The starting design is a nanobody aimed at a helix-turn-helix domain protein from Phycisphaerae.

Target: MQSETRLPESLSNSSDLRVWPARPAAFGELLTPIEAAQYLRLDEIDAHTPASAVRTLNYWRDKRQLKATKFARRVWYRRAELDRFMELKTEQ

Starting nanobody: EVQLVESGGGLVQAGGSLRLSCAASGSIRNFAAGGWYRQAPGKQRVVVASIVGEDLIDYSNSVKGRFTISRDNAKNTVYLQMNSLKPEDTAVYYCWLLVLGRGVYWGQGTQVTVSS

Predicted structure:
């Protein structure tokens, strides 16, 4: 039995960075978890690393307040969903 | 313009309690997250407590069990209940609030002094 494994593509693509990458000048229509966190400005919370910001996104997904999209074995966020999510929060 | 107003600081004896409030004014109707940092003289600002949404709460180890963060959405306010205060809690306490898509707003700070 072989035990050789390779990292899942979602882990290698899911931003295991300890430091925030540069904020994109423009966001696309389908965002990675880290880009979604930056789109929502979670990177402005001093205590948040990229990892803790992804935990925050997962918290809102678990509460069924934010929807993710699974595509190509990765988790993505649609910009339109993030916009809808922000509108709901500001209307409260 | 959004402004945060902290209140509730002051001088208290060790073992005492204080309740800090951080209220948002201006055009914000709600905030997605909020929290408190503190800065003692000559030291860097450090995390005290945070709340994301209604119940994703974190505390620094030094205050866990003694401090409680909460929020009142109708008043756009975050609270920090501080019990069993120690001289090492002496610091300027800053609140912050995150409005999704707009960013983080900071308060001006309120002094807490705990005498032995």
């Amino acid at each position: 039995m072989q035990s050789e494994t390779r990292l899942p593509e979602s882990l290698s693509n899911s931003s295991d960075l300890r430091v925030w990458p540069a904020r994109p000048a423009a966001f696309g229509e389908l965002l990675t978890p880290i880009e979604a966190a930056q789109y929502l400005r979670l990177d402005e919370i001093d205590a948040h690393t990229p990892a803790s910001a992804v935990r925050t996104l997962n918290y809102w997904r678990d509460k069924r307040q934010l929807k993710a999209t699974k595509f190509a074995r990765r988790v993505w966020y649609r910009r339109a969903e993030l916009d809808r999510f922000m509108e709901l929060k500001t209307e409260q | 313009e959004v402004q945060l107003v902290e209140s509730g600081g002051g001088l208290v004896q060790a073992g005492g309690s204080l309740r800090l409030s951080c209220a948002a004014s201006g055009s914000i109707r709600n905030f997605a997250a909020g929290g408190w940092y503190r800065q003692a003289p000559g030291k860097q600002r450090v995390v005290v407590a945070s709340i994301v949404g209604e119940d994703l709460i974190d505390y620094s180890n030094s205050v866990k069990g003694r401090f409680t963060i909460s929020r009142d959405n109708a008043k756009n306010t975050v609270y920090l209940q501080m019990n069993s205060l120690k001289p090492e809690d002496t610091a300027v306490y800053y609140c912050w609030l995150l409005v999704l898509g707009r960013g983080v707003y900071w308060g001006q700070g309120t002094q807490v002094t705990v005498s032995s």

Numbering is sequential along each chain, without an antibody scheme. The binder's CDR2 lies against a target helix bearing Tyr59, Trp60 and Lys63. CDR3 reaches from the target's Leu40–Ile45 stretch to its Phe85, Met86 and Lys89, while framework Tyr37 and Val47 meet the target loop at Asp46 and Ala47.

Every structure here is computed, and every verdict on binding comes from those models rather than from measurement. Each mutant alters the binder and is compared with the current lead, initially the starting design.

Problem: Asp55 hydrogen-bonds to target Tyr59 and forms a salt bridge with Lys63; Arg102 grazes target Arg41. Should we worry about D55Y with R102G?

Solution: Yes, binding is predicted to worsen greatly, and no reliable pose emerges. Tyrosine cannot keep the salt bridge and glycine may loosen CDR3, so either could be responsible.

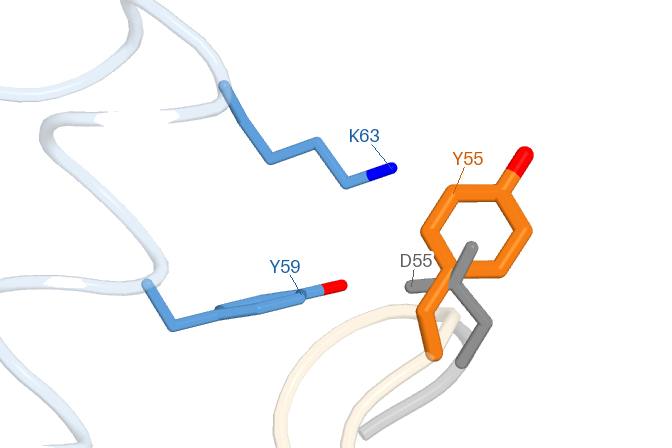
D55Y overlaid on the earlier pose near target Tyr59 and Lys63, with the old side chain gray, the new orange and target residues blue. These views use one predicted model apiece and draw its polar contacts as dashes; the discussion ignores those that don't recur across predictions.

Problem: Leu100 nestles against target Trp60, Phe85, Met86 and Lys89. Could L100N give a tighter hold?

Solution: No, the predicted hold is far looser, with placement uncertain. Polar asparagine probably pays to shed water in this greasy pocket and gains little back.

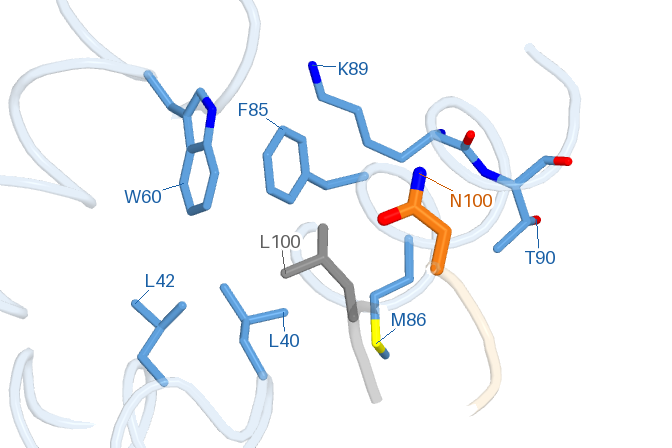
L100N overlaid on the earlier pose near target Trp60, Phe85 and Met86.

Problem: Leu56 rests on target Tyr59, and Gly103 brushes target Arg41 and Glu44. Would L56I with G103T be a gain or a loss?

Solution: A large predicted loss, without a dependable pose. Both newcomers branch close to the backbone, which may strain their loops.

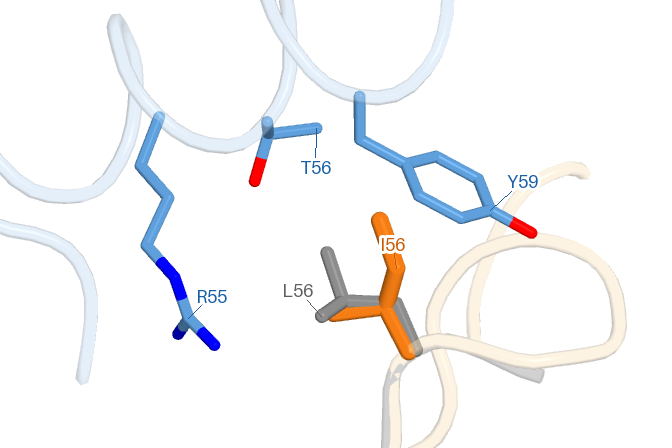
L56I overlaid on the earlier pose near target Thr56 and Tyr59.

Problem: Asp55 pairs with target Lys63, and Leu98 touches target Ile45. How does D55S with L98R change binding?

Solution: It sharply erodes predicted binding, leaving the pose unresolved. Serine gives up the charge pairing, while arginine brings positive charge near target Ile45 and Arg41; either could hurt.

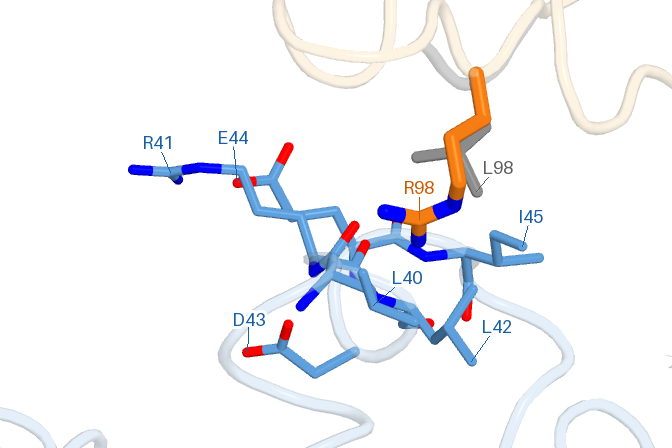
L98R overlaid on the earlier pose near target Arg41 and Ile45.

Problem: Leu100 occupies the target's Trp60 pocket, and Gly101 makes backbone hydrogen bonds to target Leu40 and Arg41. Is L100F with G101R an improvement or a liability?

Solution: It improves predicted binding, and this mutant becomes the current lead. Phe100 keeps leucine's partners and adds target Leu40. Arg101 trades glycine's bonds for a salt bridge and hydrogen bond to target Asp83, and leans on Met86. Fuller packing and charge pairing may both contribute.

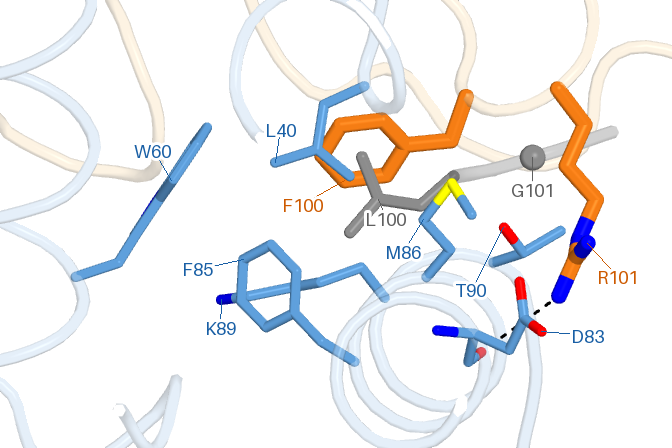
L100F and G101R with target Leu40, Trp60, Asp83 and Met86.

Problem: Leu98 now only skims target Leu40, Arg41, Leu42 and Ile45, while Phe100 fills the pocket. Does L98V with F100W raise, lower or preserve binding?

Solution: It lowers predicted binding steeply, and no trustworthy pose remains. Tryptophan may overfill the pocket, or valine may reach too little of the target.

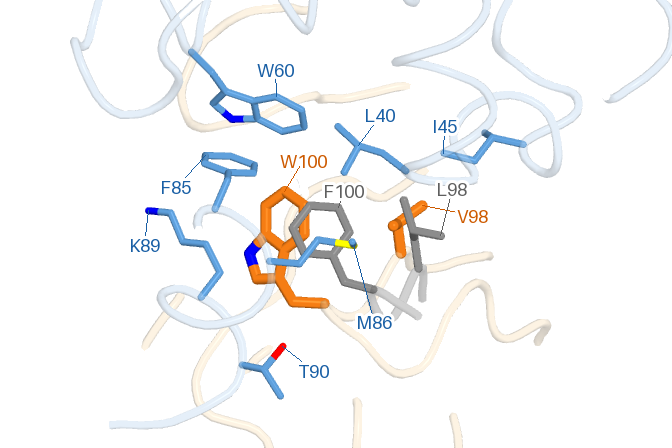
F100W and L98V with target Ile45, Trp60 and Phe85.

Problem: Asp55 bonds to target Tyr59 and Lys63, and Leu98 lies lightly near target Ile45. Might D55L with L98Y wreck binding?

Solution: Yes, predicted binding is far worse, with no settled pose. The Lys63 salt bridge is again impossible, so we cannot conclude that position 98 rejects rings.

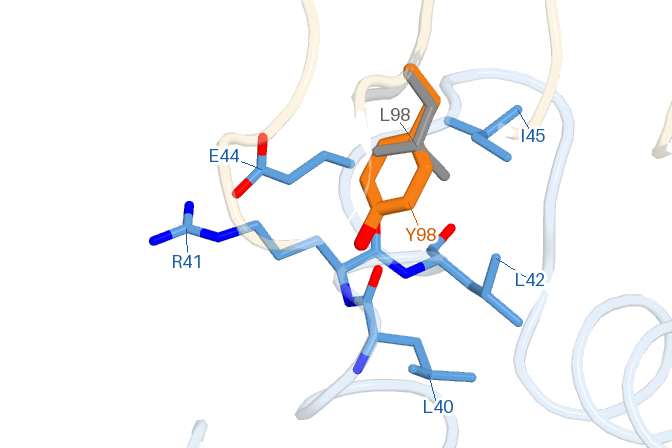
L98Y overlaid on the earlier pose near target Arg41, Leu42 and Ile45.

Problem: Leu98 skims target Leu42 and Ile45; Arg101 pairs with target Asp83. Could L98E with R101I tighten the hold?

Solution: No, the modelled hold is much looser and the pose unreliable. Glutamate puts charge beside hydrophobic residues, and isoleucine cannot pair with Asp83. Both are plausible costs.

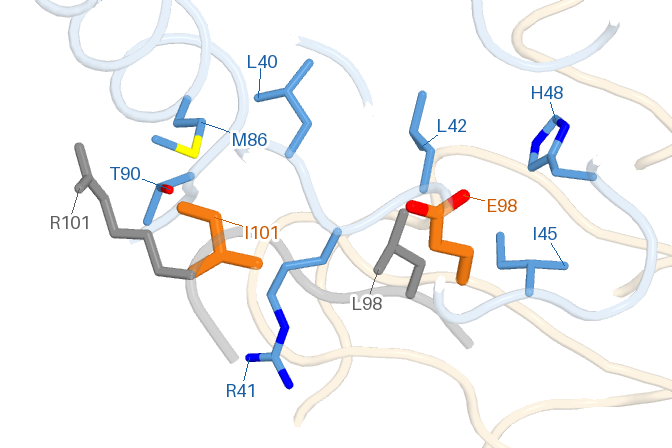
R101I and L98E with target Leu42, Ile45 and Met86.

Problem: Arg29 just reaches target Thr90, and Val52 sits against target Trp60. Is R29S with V52Y a gain or a loss?

Solution: A large predicted loss, with no convincing pose. Tyrosine may be too bulky for valine's place, although serine's part is unknown.

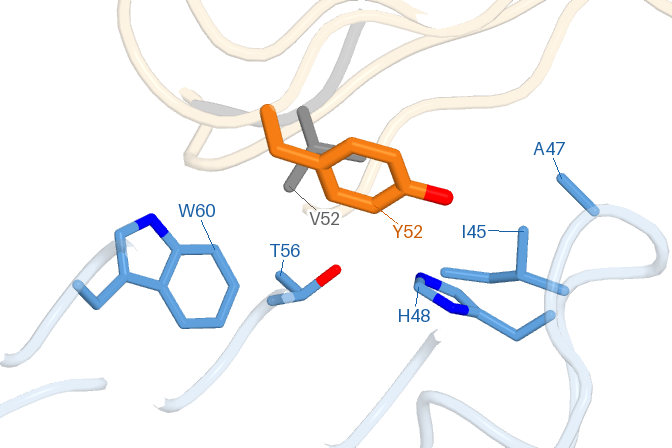
V52Y with target Thr56 and Trp60.

Problem: Ala33 hardly meets target Ile45, and Gly53 grazes target Tyr59 and Trp60. What does A33M with G53D do to binding?

Solution: It boosts predicted binding, and both changes are carried forward. Met33 reaches target Ile45 and His48. Asp53 lies against target Tyr59 and hydrogen-bonds to it, while Asp55 exchanges its own hydrogen bonds there for packing. The longer side chains probably fill unused space.

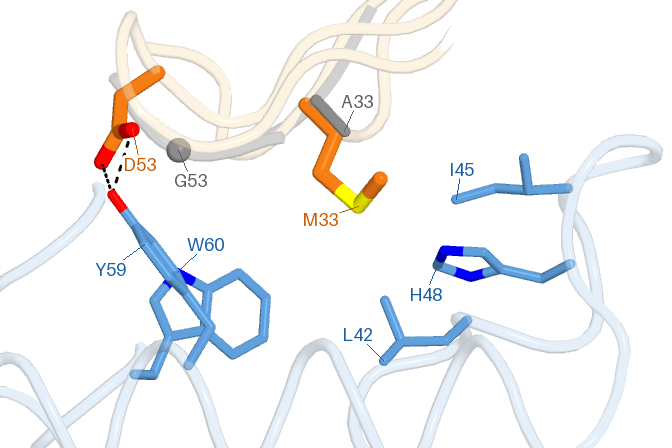
A33M and G53D with target Ile45, His48 and Tyr59.

Problem: Leu56 contacts target Thr56 and Tyr59, and Val104 contacts target Glu44. Does L56I with V104I help, or is it a liability?

Solution: It is a serious predicted liability. Ile56 loses target Thr56, though Ile104 adds target Ile45 and Asp53 gains bonds to target Trp60 and Lys89. The contacts explain little of so large a drop, but both mutants containing L56I fare badly, suggesting an awkward shape there.

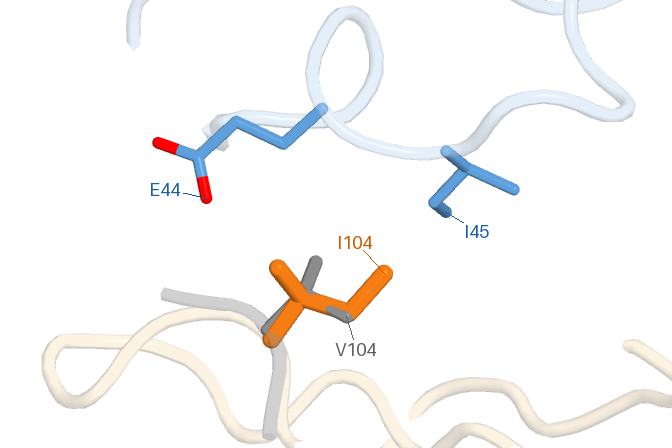
V104I with target Glu44 and Ile45.

Problem: Consider L56Y alone, replacing the leucine against target Thr56 and Tyr59. Does it raise, lower or preserve binding?

Solution: It raises predicted binding and joins the current lead. Tyr56 keeps both partners, Asp55 regains a hydrogen bond to target Tyr59, and Leu98 settles against target Arg41. A flat ring of this size probably covers the helix face better.

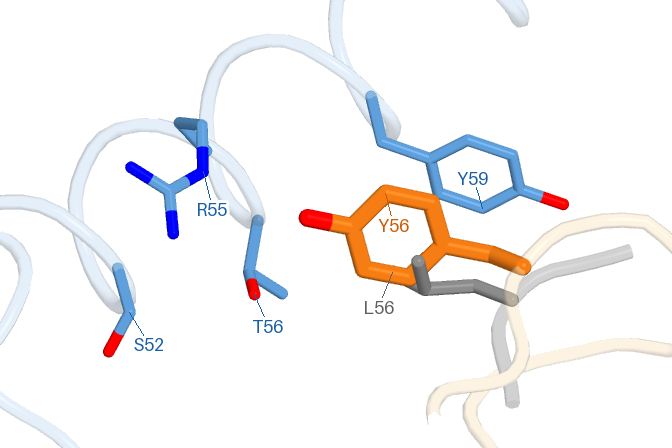
L56Y with target Thr56 and Tyr59.

Problem: Leu98 touches target Arg41 and Ile45, while Val99 has no lasting target contact. Should L98F with V99I worry us?

Solution: No, it should enhance binding, the model predicts, and both changes stay. Phe98 adds target Leu42, while Ile99 still makes no consistent contact. Binder Asn30 reaches target Gln92, and Val104 gains target Ile45 but loses a hydrogen bond to Glu44. Broader packing by the ring is the likely benefit, though isoleucine could help indirectly.

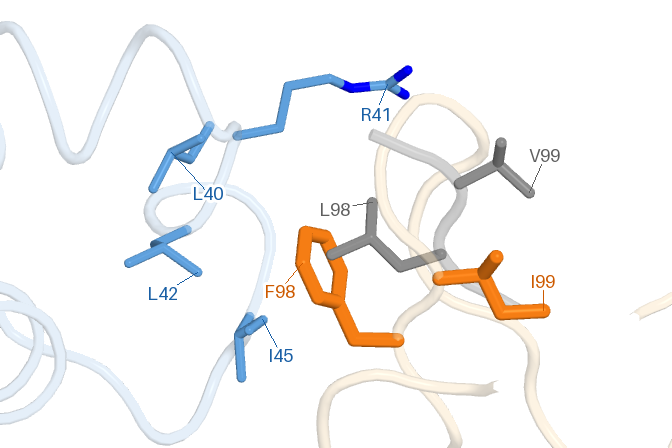
L98F and V99I with target Arg41, Leu42 and Ile45.

Problem: Tyr56 covers target Thr56 and Tyr59; Phe98 spans target Arg41, Leu42 and Ile45. Could Y56L with F98V strengthen the grip?

Solution: No, the predicted grip is far weaker. Leu56 keeps both partners, but Val98 retains only Ile45. Binder Asn30, Met33 and Tyr37 also lose contacts, although Asp53 and Asp58 gain polar ones. Shrinking both side chains probably leaves the surface underfilled.

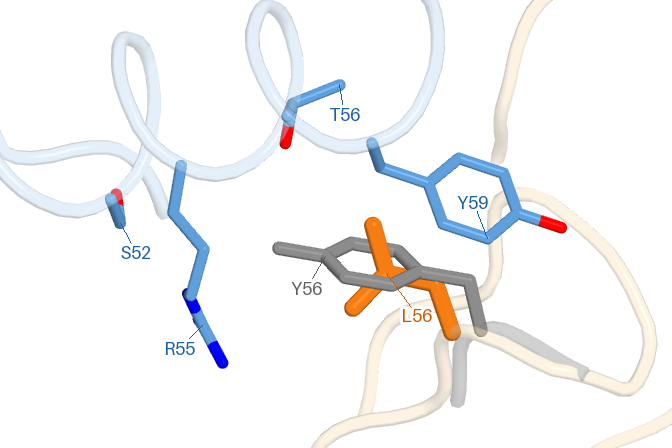
Y56L with target Thr56 and Tyr59.

Problem: Tyr56 lies on target Thr56 and Tyr59, and Arg102 brushes target Arg41. Would Y56W with R102L be a gain or a loss?

Solution: A predicted loss. Trp56 contacts target Arg55 and Tyr59 and hydrogen-bonds to Thr56, while Leu102 remains marginal. These contacts do not explain the decline.

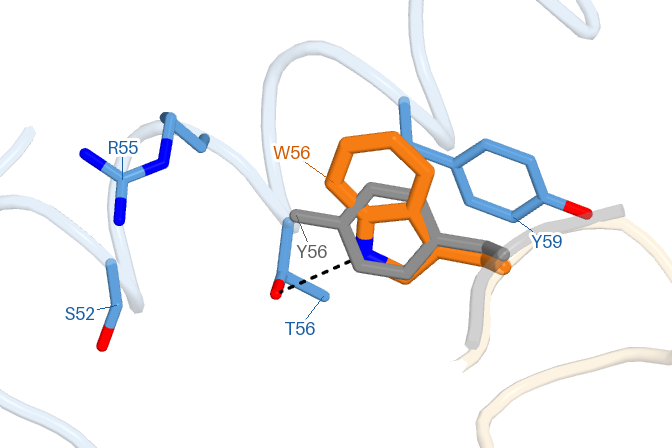
Y56W with target Arg55, Thr56 and Tyr59.

Problem: Ile57 makes no regular target contact, and Phe100 fills the pocket beside target Trp60. How does I57A with F100L affect binding?

Solution: It badly erodes predicted binding. Leu100 misses target Trp60, and Arg101 loses its salt bridge to target Asp83. The ring may brace this region, though alanine could also weaken CDR2's support.

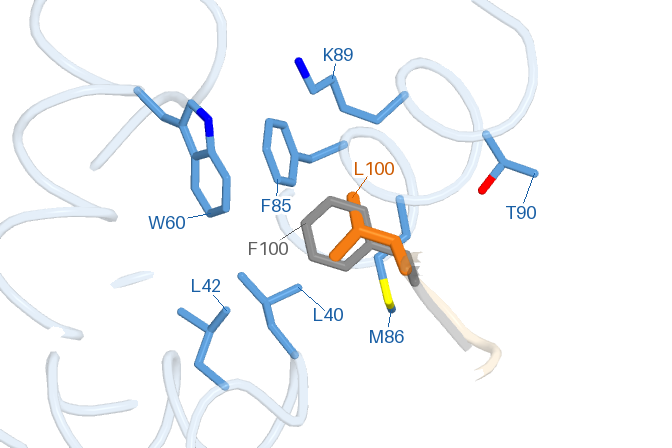
F100L with target Trp60, Phe85 and Met86.

Problem: Met33 touches target Ile45 and His48. Is M33V an improvement or a liability?

Solution: Neither; it is about neutral in the prediction, and Met33 stays. Val33 keeps Ile45 but loses His48, suggesting that the histidine contact adds little.

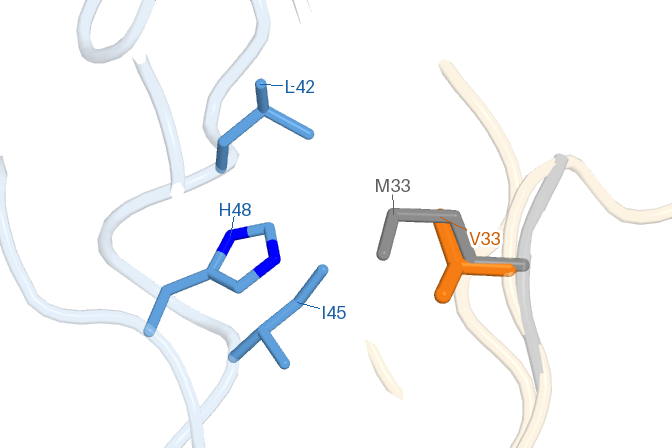
M33V with target Ile45 and His48.

The best design overall carries A33M, G53D, L56Y, L98F, V99I, L100F and G101R. It is predicted to bind far better than the start, through a confidently modelled interface.

Final nanobody: EVQLVESGGGLVQAGGSLRLSCAASGSIRNFAMGGWYRQAPGKQRVVVASIVDEDYIDYSNSVKGRFTISRDNAKNTVYLQMNSLKPEDTAVYYCWLFIFRRGVYWGQGTQVTVSS

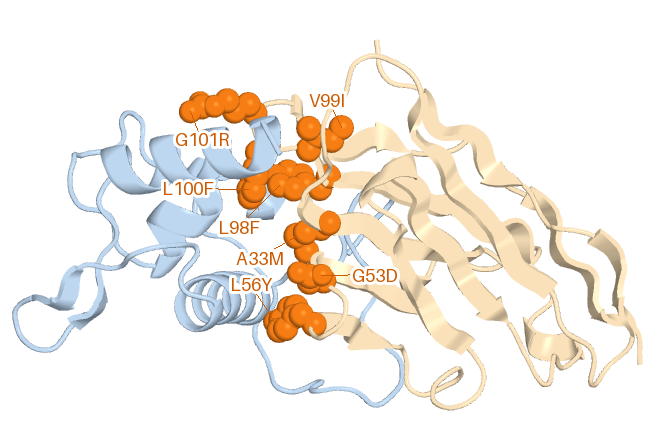
The final complex, with target pale blue, binder pale orange and side chains differing from the start as orange spheres.

The predictions favor hydrophobic packing bordered by charge pairs. Phenylalanine at binder position 100 suits the pocket of target Leu40, Trp60, Phe85, Met86 and Lys89, with Arg101 alongside to meet target Asp83. Phenylalanine at 98 covers target Arg41, Leu42 and Ile45, and either methionine or valine serves at 33. Around target Tyr59, the models favor a compact Val52, aspartate at 53, tyrosine at 56, and Asp55 paired with target Lys63.

The clearest thing to avoid is a small polar residue such as asparagine at 100. Evidence from paired changes is less certain, but argues against losing the charge at 55 or 101, placing valine or a charge at 98, and using isoleucine at 56. Extra bulk is no guarantee either: mutants with tyrosine at 52, or tryptophan at 56 or 100, are all predicted to bind worse.